# Editing a minibinder against the Mce-associated membrane protein from Mumia

The target was the Mce-associated membrane protein from Mumia.

Target sequence: MTLIAWLLAVLGILQTADAAPWPERLAELDAARGRAFVQADASLLDRVYVAGSTERRADARLLRRYRDRDLELDQVRLEVRSVVVERRGDRTTVLRVVDRLAPVRVRSPGGRWTTLPADAPTERRVALRRTARGWRIAAIERLAG

Starting binder: MSPIERYRRAERAGRELFGFDDGEDVPDNPSLRAFAEALARAKRKLDSGDADEREVISELEPLFVYLDLLAWKRGYRRRRR

This is the structural model for those sequences.
């Protein structure tokens, strides 16, 4: 492998990371969102949401309640069935997403792990906005079904 | 809060999340069915008269967490007309 071929391979890897498709971008945001609950760390929500997000405040309020009760969650993640771009602008993107909550286990202090009931796929609309720090979720809207 | 009041609160929260009113036919939805089955188990323990209060509460508390996380996943905002 020549030096030039090696450099082109490295550059291609970097370009692929910058050009990640919308399902991967959403998965990264949703993963950080779930980690905030598993790690009981509301600061991770700043990697998920635009500044001043109503959804950030709602998530933080729920997380605070769980921390106050010392609830433990085991793996909070979404299983995605489809991602469709509903609208695309320069600094905004709207996705329609069909996904379900993967099985979650929960434990109270001194208690056993309880597996929550299974979730079925449902559709949501996710509005994304480009910020100086990357793409962030601006809104999540529940769709019928 | 009494176990029966907790049961009633869980039932109301489920109706709000899944979007059906009292007296309407319940849609065939696996998540709703799983929730309804768990709620029914809690109700049977309440109705037995011999159930330990802690046992009923232990059935109901995970259901509140389940409903929270479903709302978290689906979005707190409902679809507009």
């Amino acid at each position: 492998m020549t030096l030039i071929a090696w450099l082109l391979a490295v550059l291609g890897i970097l370009q692929t990371a910058d050009a990640a498709p919308w399902p991967e971008r959403l998965a990264e945001l949703d993963a950080a969102r779930g980690r905030a609950f598993v790690q009981a760390d509301a600061s991770l929500l700043d990697r998920v949401y635009v500044a001043g997000s109503t959804e950030r405040r709602a998530d933080a309020r729920l997380l605070r309640r769980y921390r106050d009760r010392d609830l433990e969650l085991d793996q909070v993640r979404l299983e995605v069935r489809s991602v469709v771009v509903e609208r695309r602008g320069d600094r905004t993107t709207v996705l329609r997403v069909v996904d379900r909550l993967a099985p979650v286990r929960v434990r109270s202090p001194g208690g056993r792990w309880t597996t929550l009931p299974a979730d079925a796929p449902t559709e949501r609309r996710v509005a994304l906005r480009r910020t100086a720090r990357g793409w962030r979720i601006a809104a999540i809207e529940r769709l019928a079904g | 809060m009494s176990p029966i009041e907790r049961y009633r609160r869980a039932e109301r929260a489920g109706r709000e999340l899944f979007g059906f009113d009292d007296g309407e036919d319940v849609p065939d939805n696996p998540s709703l069915r799983a929730f309804a089955e768990a709620l029914a188990r809690a109700k049977r323990k309440l109705d037995s008269g011999d159930a330990d209060e802690r046992e009923v509460i232990s059935e109901l508390e995970p259901l509140f967490v389940y409903l929270d996380l479903l709302a978290w996943k689906r979005g707190y905002r409902r679809r507009r007309r």

All structures and binding effects described here were computed rather than measured.

## Round 1: Pro62→Ala + Trp72→Met

Binder Pro62, in helix 3, rested on target Thr114, while binder Trp72 covered target Arg33, Gly34, Phe37, Val76, Leu78 and Leu101. The variant was predicted to bind more tightly than the start and became the running best.

Ala62 kept the Thr114 contact, and Met72 covered only Arg33 and Phe37, which binder Leu69 now also reached. Alanine may have suited the helix better than proline, though neither edit was tested alone.

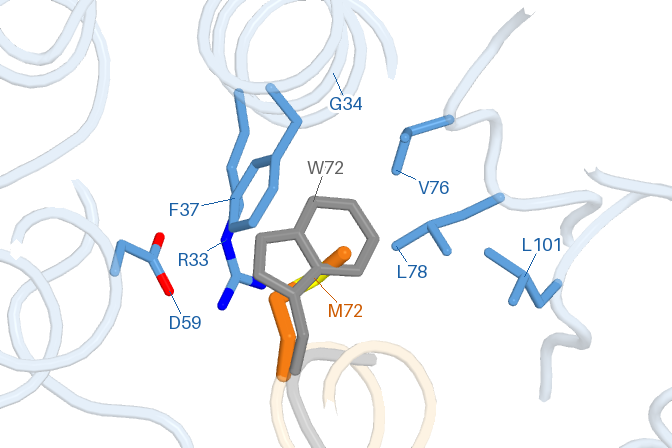
Trp72→Met (old side chain gray, new orange) beside target Arg33, Phe37, Val76 and Leu78 (blue). Throughout, dashed lines are the polar contacts of just the one model drawn; the text goes by what most predictions agree on, which may be fewer bonds.

## Round 2: Val65→Pro + Lys73→Arg

In helix 3, binder Val65 lay against target Tyr66. Binder Lys73 lay along target Leu78, Asp99 and Arg100, hydrogen-bonded to Thr122 and the Asp99 backbone, and formed a salt bridge with Asp119. The variant showed a large loss in predicted affinity and was dropped.

The binder shifted, and Pro65 only grazed the target. Arg73 kept the salt bridge but lost the hydrogen bonds and approached the like-charged target Arg124. Proline probably strained the helix, and arginine may have been too bulky.

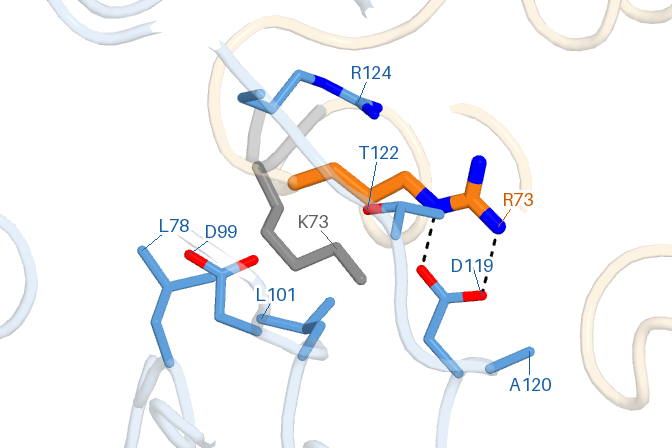
Lys73→Arg among target Leu78, Asp99, Asp119, Thr122 and Arg124.

## Round 3: Asp68→Gln + Leu69→Phe

Binder Asp68, in helix 3, touched target Leu62, paired with Arg65 and hydrogen-bonded to Tyr66. Binder Leu69 sat against target Phe37, Leu101 and Val104. There was reason to expect much weaker binding, so the running best stood.

Neutral Gln68 kept only Leu62, while Phe69 left Val104 and spread to target Arg33, Leu62 and Val76. The wider packing apparently could not replace the lost polar bonds, or the ring itself fitted poorly.

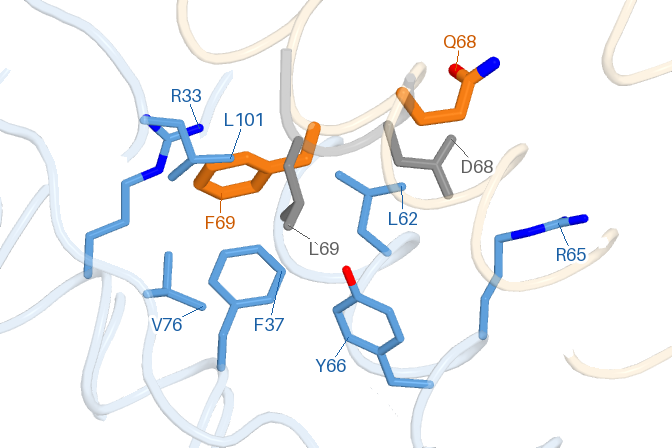
Asp68→Gln + Leu69→Phe with target Phe37, Leu62, Arg65, Tyr66 and Leu101.

## Round 4: Phe35→Tyr + Tyr66→Ala

Binder Phe35, in helix 2, grazed target Pro117. Binder Tyr66, in helix 3, covered the target loop from Leu116 to Ala118 and hydrogen-bonded to the Ala118 backbone. Following these edits, the target was predicted to be bound far worse, and neither was kept.

Tyr35 brushed Leu116, Ala66 retained only that residue, and the binder moved. Removing the ring at 66 likely took away support against the loop.

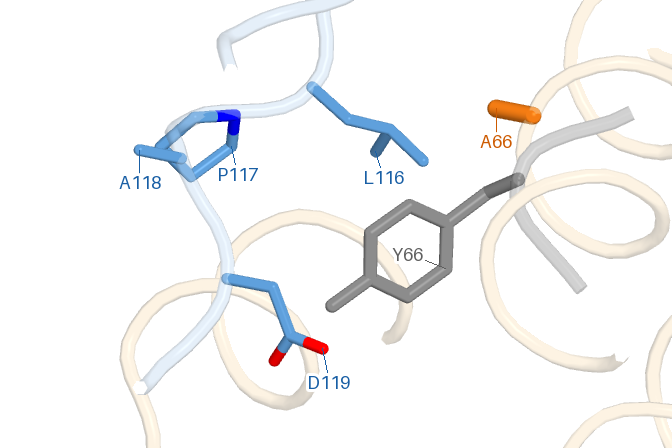
Tyr66→Ala against target Leu116, Pro117, Ala118 and Asp119.

## Round 5: Glu61→Ser + Arg77→Thr

Binder Glu61, in helix 3, formed a salt bridge with target Arg69, and binder Arg77, in the following loop, lay near target Arg142. The variant was predicted to bind less tightly and was set aside.

Ser61 made no lasting contact, and Thr77 skimmed target Thr54, Ala58 and Arg61. Losing the salt bridge may have outweighed any relief from repulsion between the arginines.

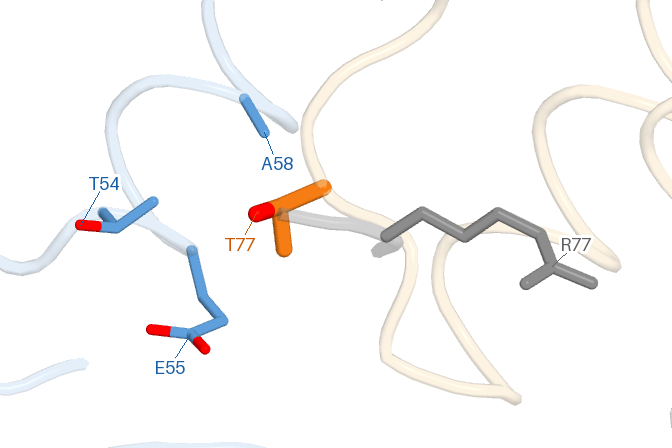
Arg77→Thr near target Thr54, Glu55 and Ala58, with the old binder overlaid on the new pose.

## Round 6: Ser31→Leu + Met72→Gln

Binder Ser31, in helix 2, hydrogen-bonded to target Asp119 and the Ala120 backbone, while binder Met72 rested on target Arg33 and Phe37. After these edits, computed affinity fell sharply, and both were discarded.

In a shifted pose, Leu31 found no stable partner, and Gln72 hydrogen-bonded to target Arg33 and Asp59. Leucine cannot replace serine's hydroxyl, and polar glutamine probably suited Phe37 less well than methionine.

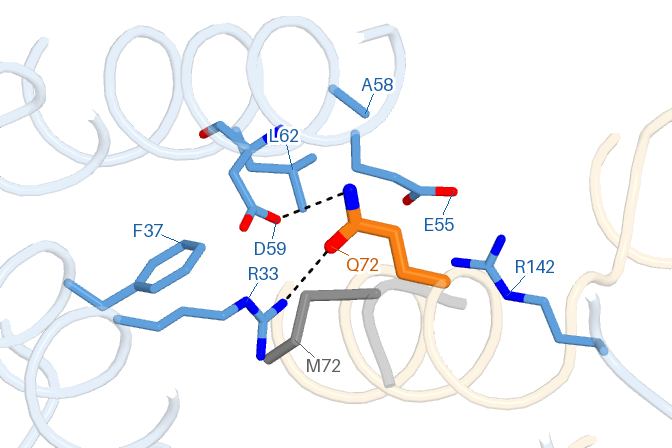
Met72→Gln with target Arg33, Phe37, Asp59 and Arg142.

## Round 7: Ser58→Glu + Tyr66→Phe

Binder Ser58, in helix 3, had no lasting target contact, while binder Tyr66 covered target Leu116 to Ala118 and bonded to the Ala118 backbone. The edits were expected to strengthen binding, and this variant became the running best.

Glu58 formed a salt bridge with target Arg112. Phe66 lost the hydrogen bond but extended its packing to target Asp119. The charge pair, the ring's fit or both could explain the gain.

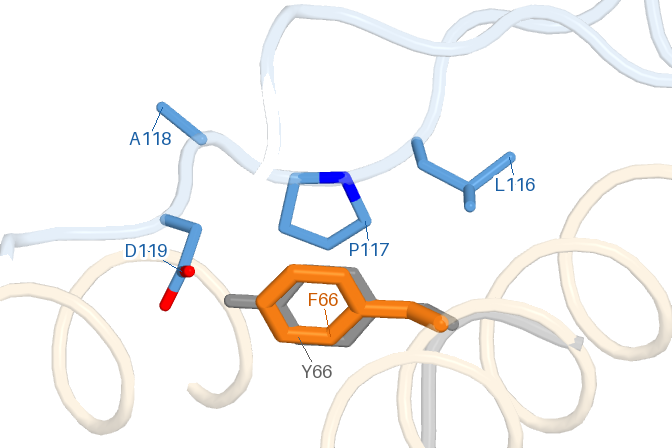
Tyr66→Phe against target Leu116, Pro117, Ala118 and Asp119.

## Round 8: Phe66→Tyr + Met72→Trp

Binder Phe66 spanned target Leu116 to Asp119, and binder Met72 touched target Arg33 and Phe37. With both starting residues restored, the target was predicted to be bound about as well as by the running best, which stayed unchanged.

Tyr66 regained its bond to Ala118, and Trp72 reached target Gly34, Val76 and Leu78, but binder Leu69 lost Phe37. These gains and losses may have cancelled.

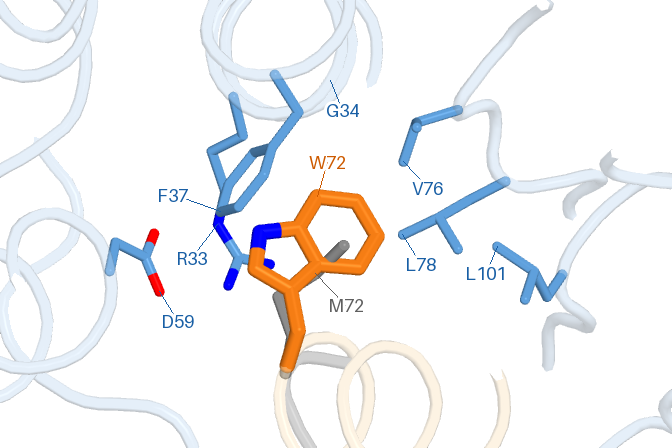
Met72→Trp beside target Arg33, Gly34, Phe37, Val76 and Leu78.

## Round 9: Ser31→Glu + Phe35→Leu

Binder Ser31 bonded to target Asp119 and Ala120, and binder Phe35 lightly touched target Pro117. The variant was modelled as binding far less tightly and was dropped.

Glu31 hydrogen-bonded to target Thr122 but placed a negative charge beside Asp119, while Leu35 lost touch with the target. Repulsion in place of serine's bonds was a plausible cause.

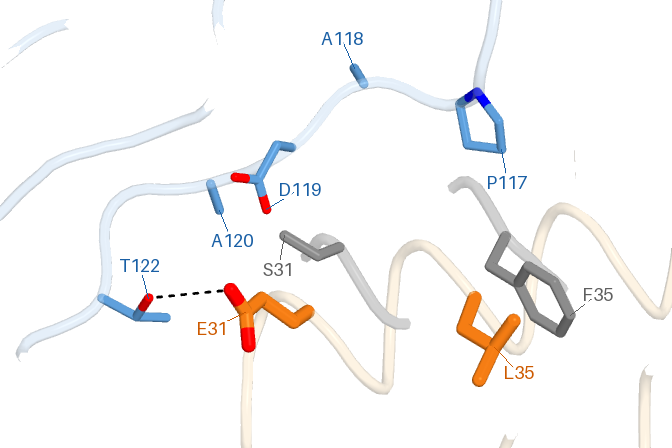
Ser31→Glu + Phe35→Leu near target Pro117, Asp119, Ala120 and Thr122.

## Round 10: Glu58→Lys + Leu63→Tyr

Binder Glu58 paired with target Arg112, and binder Leu63, also in helix 3, leaned on target Pro117. The variant showed a large loss in computed affinity, leaving the running best in place.

Lys58 traded the salt bridge for a hydrogen bond to the target's Pro109 backbone, and Tyr63 still met Pro117. Reversing the charge near Arg112 probably hurt, though the larger ring may have contributed.

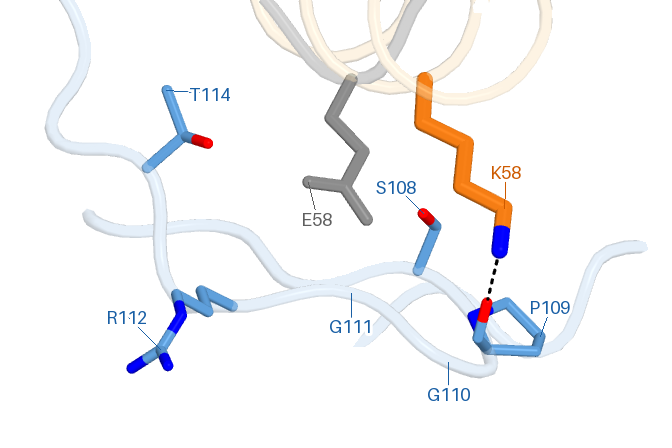
Glu58→Lys beside target Ser108, Pro109, Arg112 and Thr114.

## Round 11: Arg54→Tyr + Arg77→Glu

Binder Arg54, in helix 3, had no consistent target partner, and binder Arg77 grazed target Arg142. Binding was expected to be neither appreciably stronger nor weaker, and the edits were not kept.

Tyr54 only brushed target Arg112, as Glu77 did Arg142. Both positions seemed too peripheral to matter much.

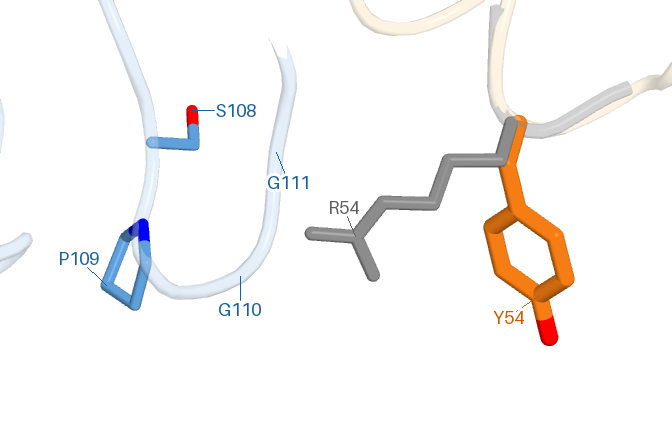
Arg54→Tyr near target Ser108, Pro109, Gly110 and Gly111.

## Round 12: Ser31→Arg + Ala34→Leu

In helix 2, binder Ser31 held target Asp119 and Ala120, while binder Ala34 skimmed target Pro117 and Ala118. Following the edits, predicted binding was far worse, and both were discarded.

Arg31 formed a salt bridge with Asp119 and Leu34 met Ala118, but binder Pro30 left Ala120 and binder Glu58 lost target Arg112. The larger side chains may have pushed helix 2 out of its close fit.

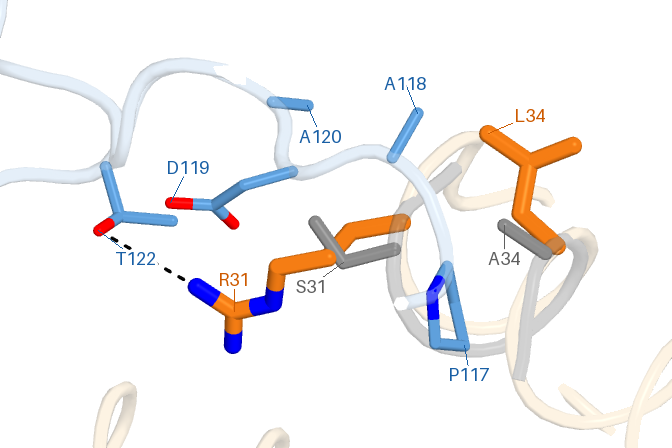
Ser31→Arg + Ala34→Leu with target Pro117, Ala118, Asp119 and Thr122.

## Round 13: Phe66→Tyr + Leu69→Phe

Binder Phe66 lay on target Leu116 to Asp119, and binder Leu69 on target Phe37, Leu101 and Val104. This variant was predicted to bind less tightly and was not carried forward.

Tyr66 bonded to the Ala118 backbone. Phe69 left Val104 for target Arg33, Tyr66, Leu73 and Val76, and the salt bridge from binder Glu58 disappeared. Together with round 3, this suggested that phenylalanine was too large at 69, although it was never tried alone.

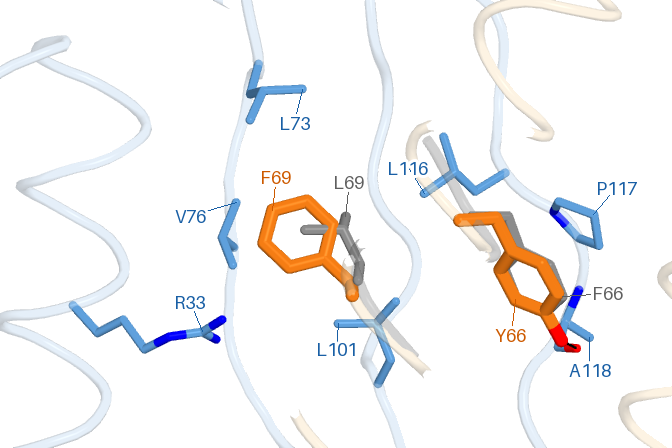
Phe66→Tyr + Leu69→Phe among target Leu73, Val76, Leu101, Leu116 and Ala118.

## Round 14: Phe35→Leu + Lys73→Ile

Binder Phe35 grazed target Pro117, while binder Lys73 made polar bonds to target Asp99, Asp119 and Thr122. After the edits, the binder showed a loss in predicted affinity, so neither was kept.

Leu35 stayed marginal, and Ile73 rested on target Leu78 and Leu101. Binder Arg74 took over bonds to Asp119 and Thr122, perhaps partly compensating for the missing lysine.

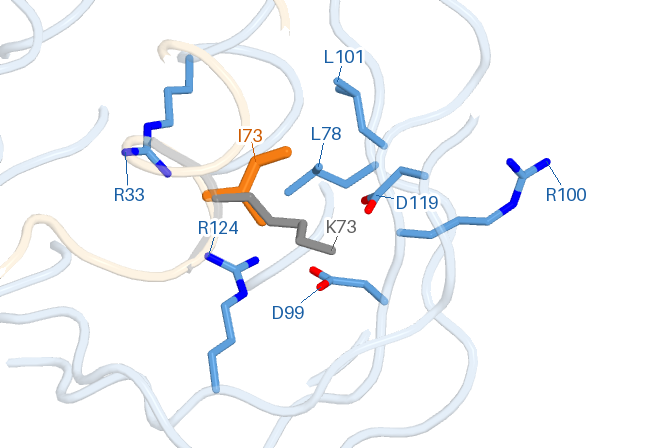
Lys73→Ile among target Leu78, Asp99, Leu101 and Asp119.

## Round 15: Phe66→Ser + Lys73→Gln

Binder Phe66 covered target Leu116 to Asp119, and binder Lys73 reached target Asp99, Asp119 and Thr122. There was reason to expect far weaker binding, and the running best stood.

The binder could not be placed reliably, so no new contacts could explain the result. Losing both the ring and the charge plausibly left it poorly anchored.

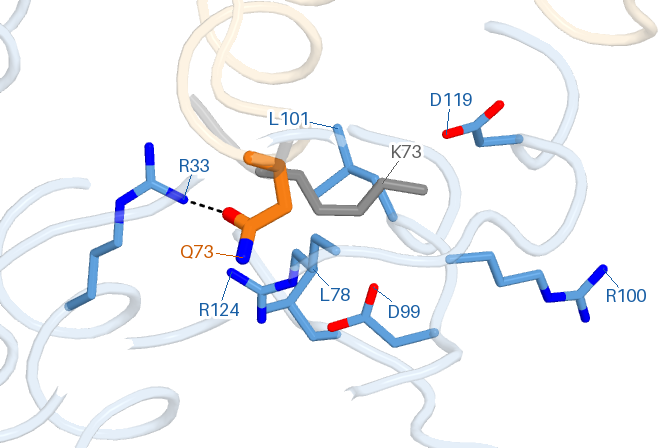
Lys73→Gln with target Arg33, Leu78, Asp99 and Asp119.

## Round 16: Leu63→Val + Lys73→Gln

Binder Leu63 touched target Pro117, and binder Lys73 bonded to target Asp99, Asp119 and Thr122. Following these edits, the target was predicted to be bound much worse, and the variant was dropped.

Val63 scarcely reached Pro117. Gln73 hydrogen-bonded to Asp99 without a salt bridge to Asp119, and binder Met72 lost target Arg33. The missing charge and thinner packing may both have contributed.

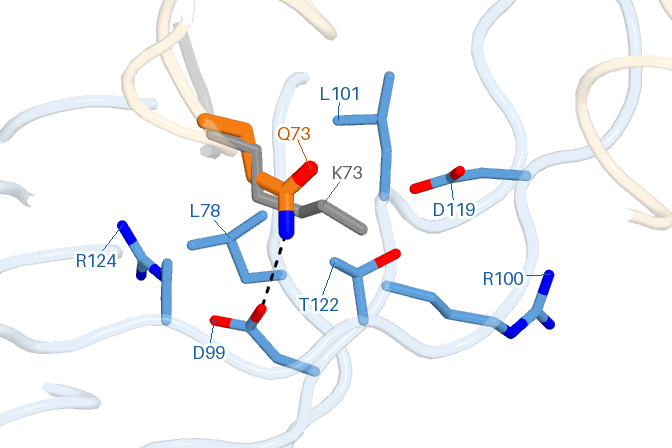
Lys73→Gln among target Leu78, Asp99, Asp119, Thr122 and Arg124.

## Ser58→Glu + Pro62→Ala + Tyr66→Phe + Trp72→Met

The overall best design combined the edits of rounds 1 and 7. It was predicted to bind more tightly than the start, with a confidently modelled interface.

Final binder: MSPIERYRRAERAGRELFGFDDGEDVPDNPSLRAFAEALARAKRKLDSGDADEREVIEELEALFVFLDLLAMKRGYRRRRR

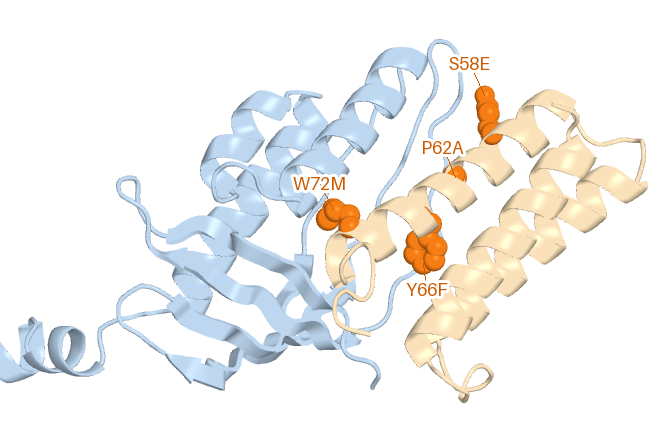
The final complex, with the target pale blue, the binder pale orange and side chains that differ from the start as orange spheres.

Because edits came in pairs, preferences at single positions remained inferences. The predictions favored an interface carried by binder helix 3, with an aromatic ring at 66 against the target's Leu116 to Asp119 loop and leucine at 63 beside it. Leucine at binder position 69 and methionine or tryptophan at 72 suited the hydrophobic patch around target Phe37, and alanine served at binder position 62.

They also favored matched charges: binder Glu58, Glu61 and Asp68 facing target Arg112, Arg69 and Arg65, respectively, and binder Lys73 reaching target Asp99 and Asp119. On helix 2, they preferred a small, hydrogen-bonding serine at 31.

On the binder, the predictions argued against larger residues at 31, a positive charge at 58, neutral residues at 61 or 68, proline at 65, small residues at 66, phenylalanine at 69 and replacing Lys73, even with arginine.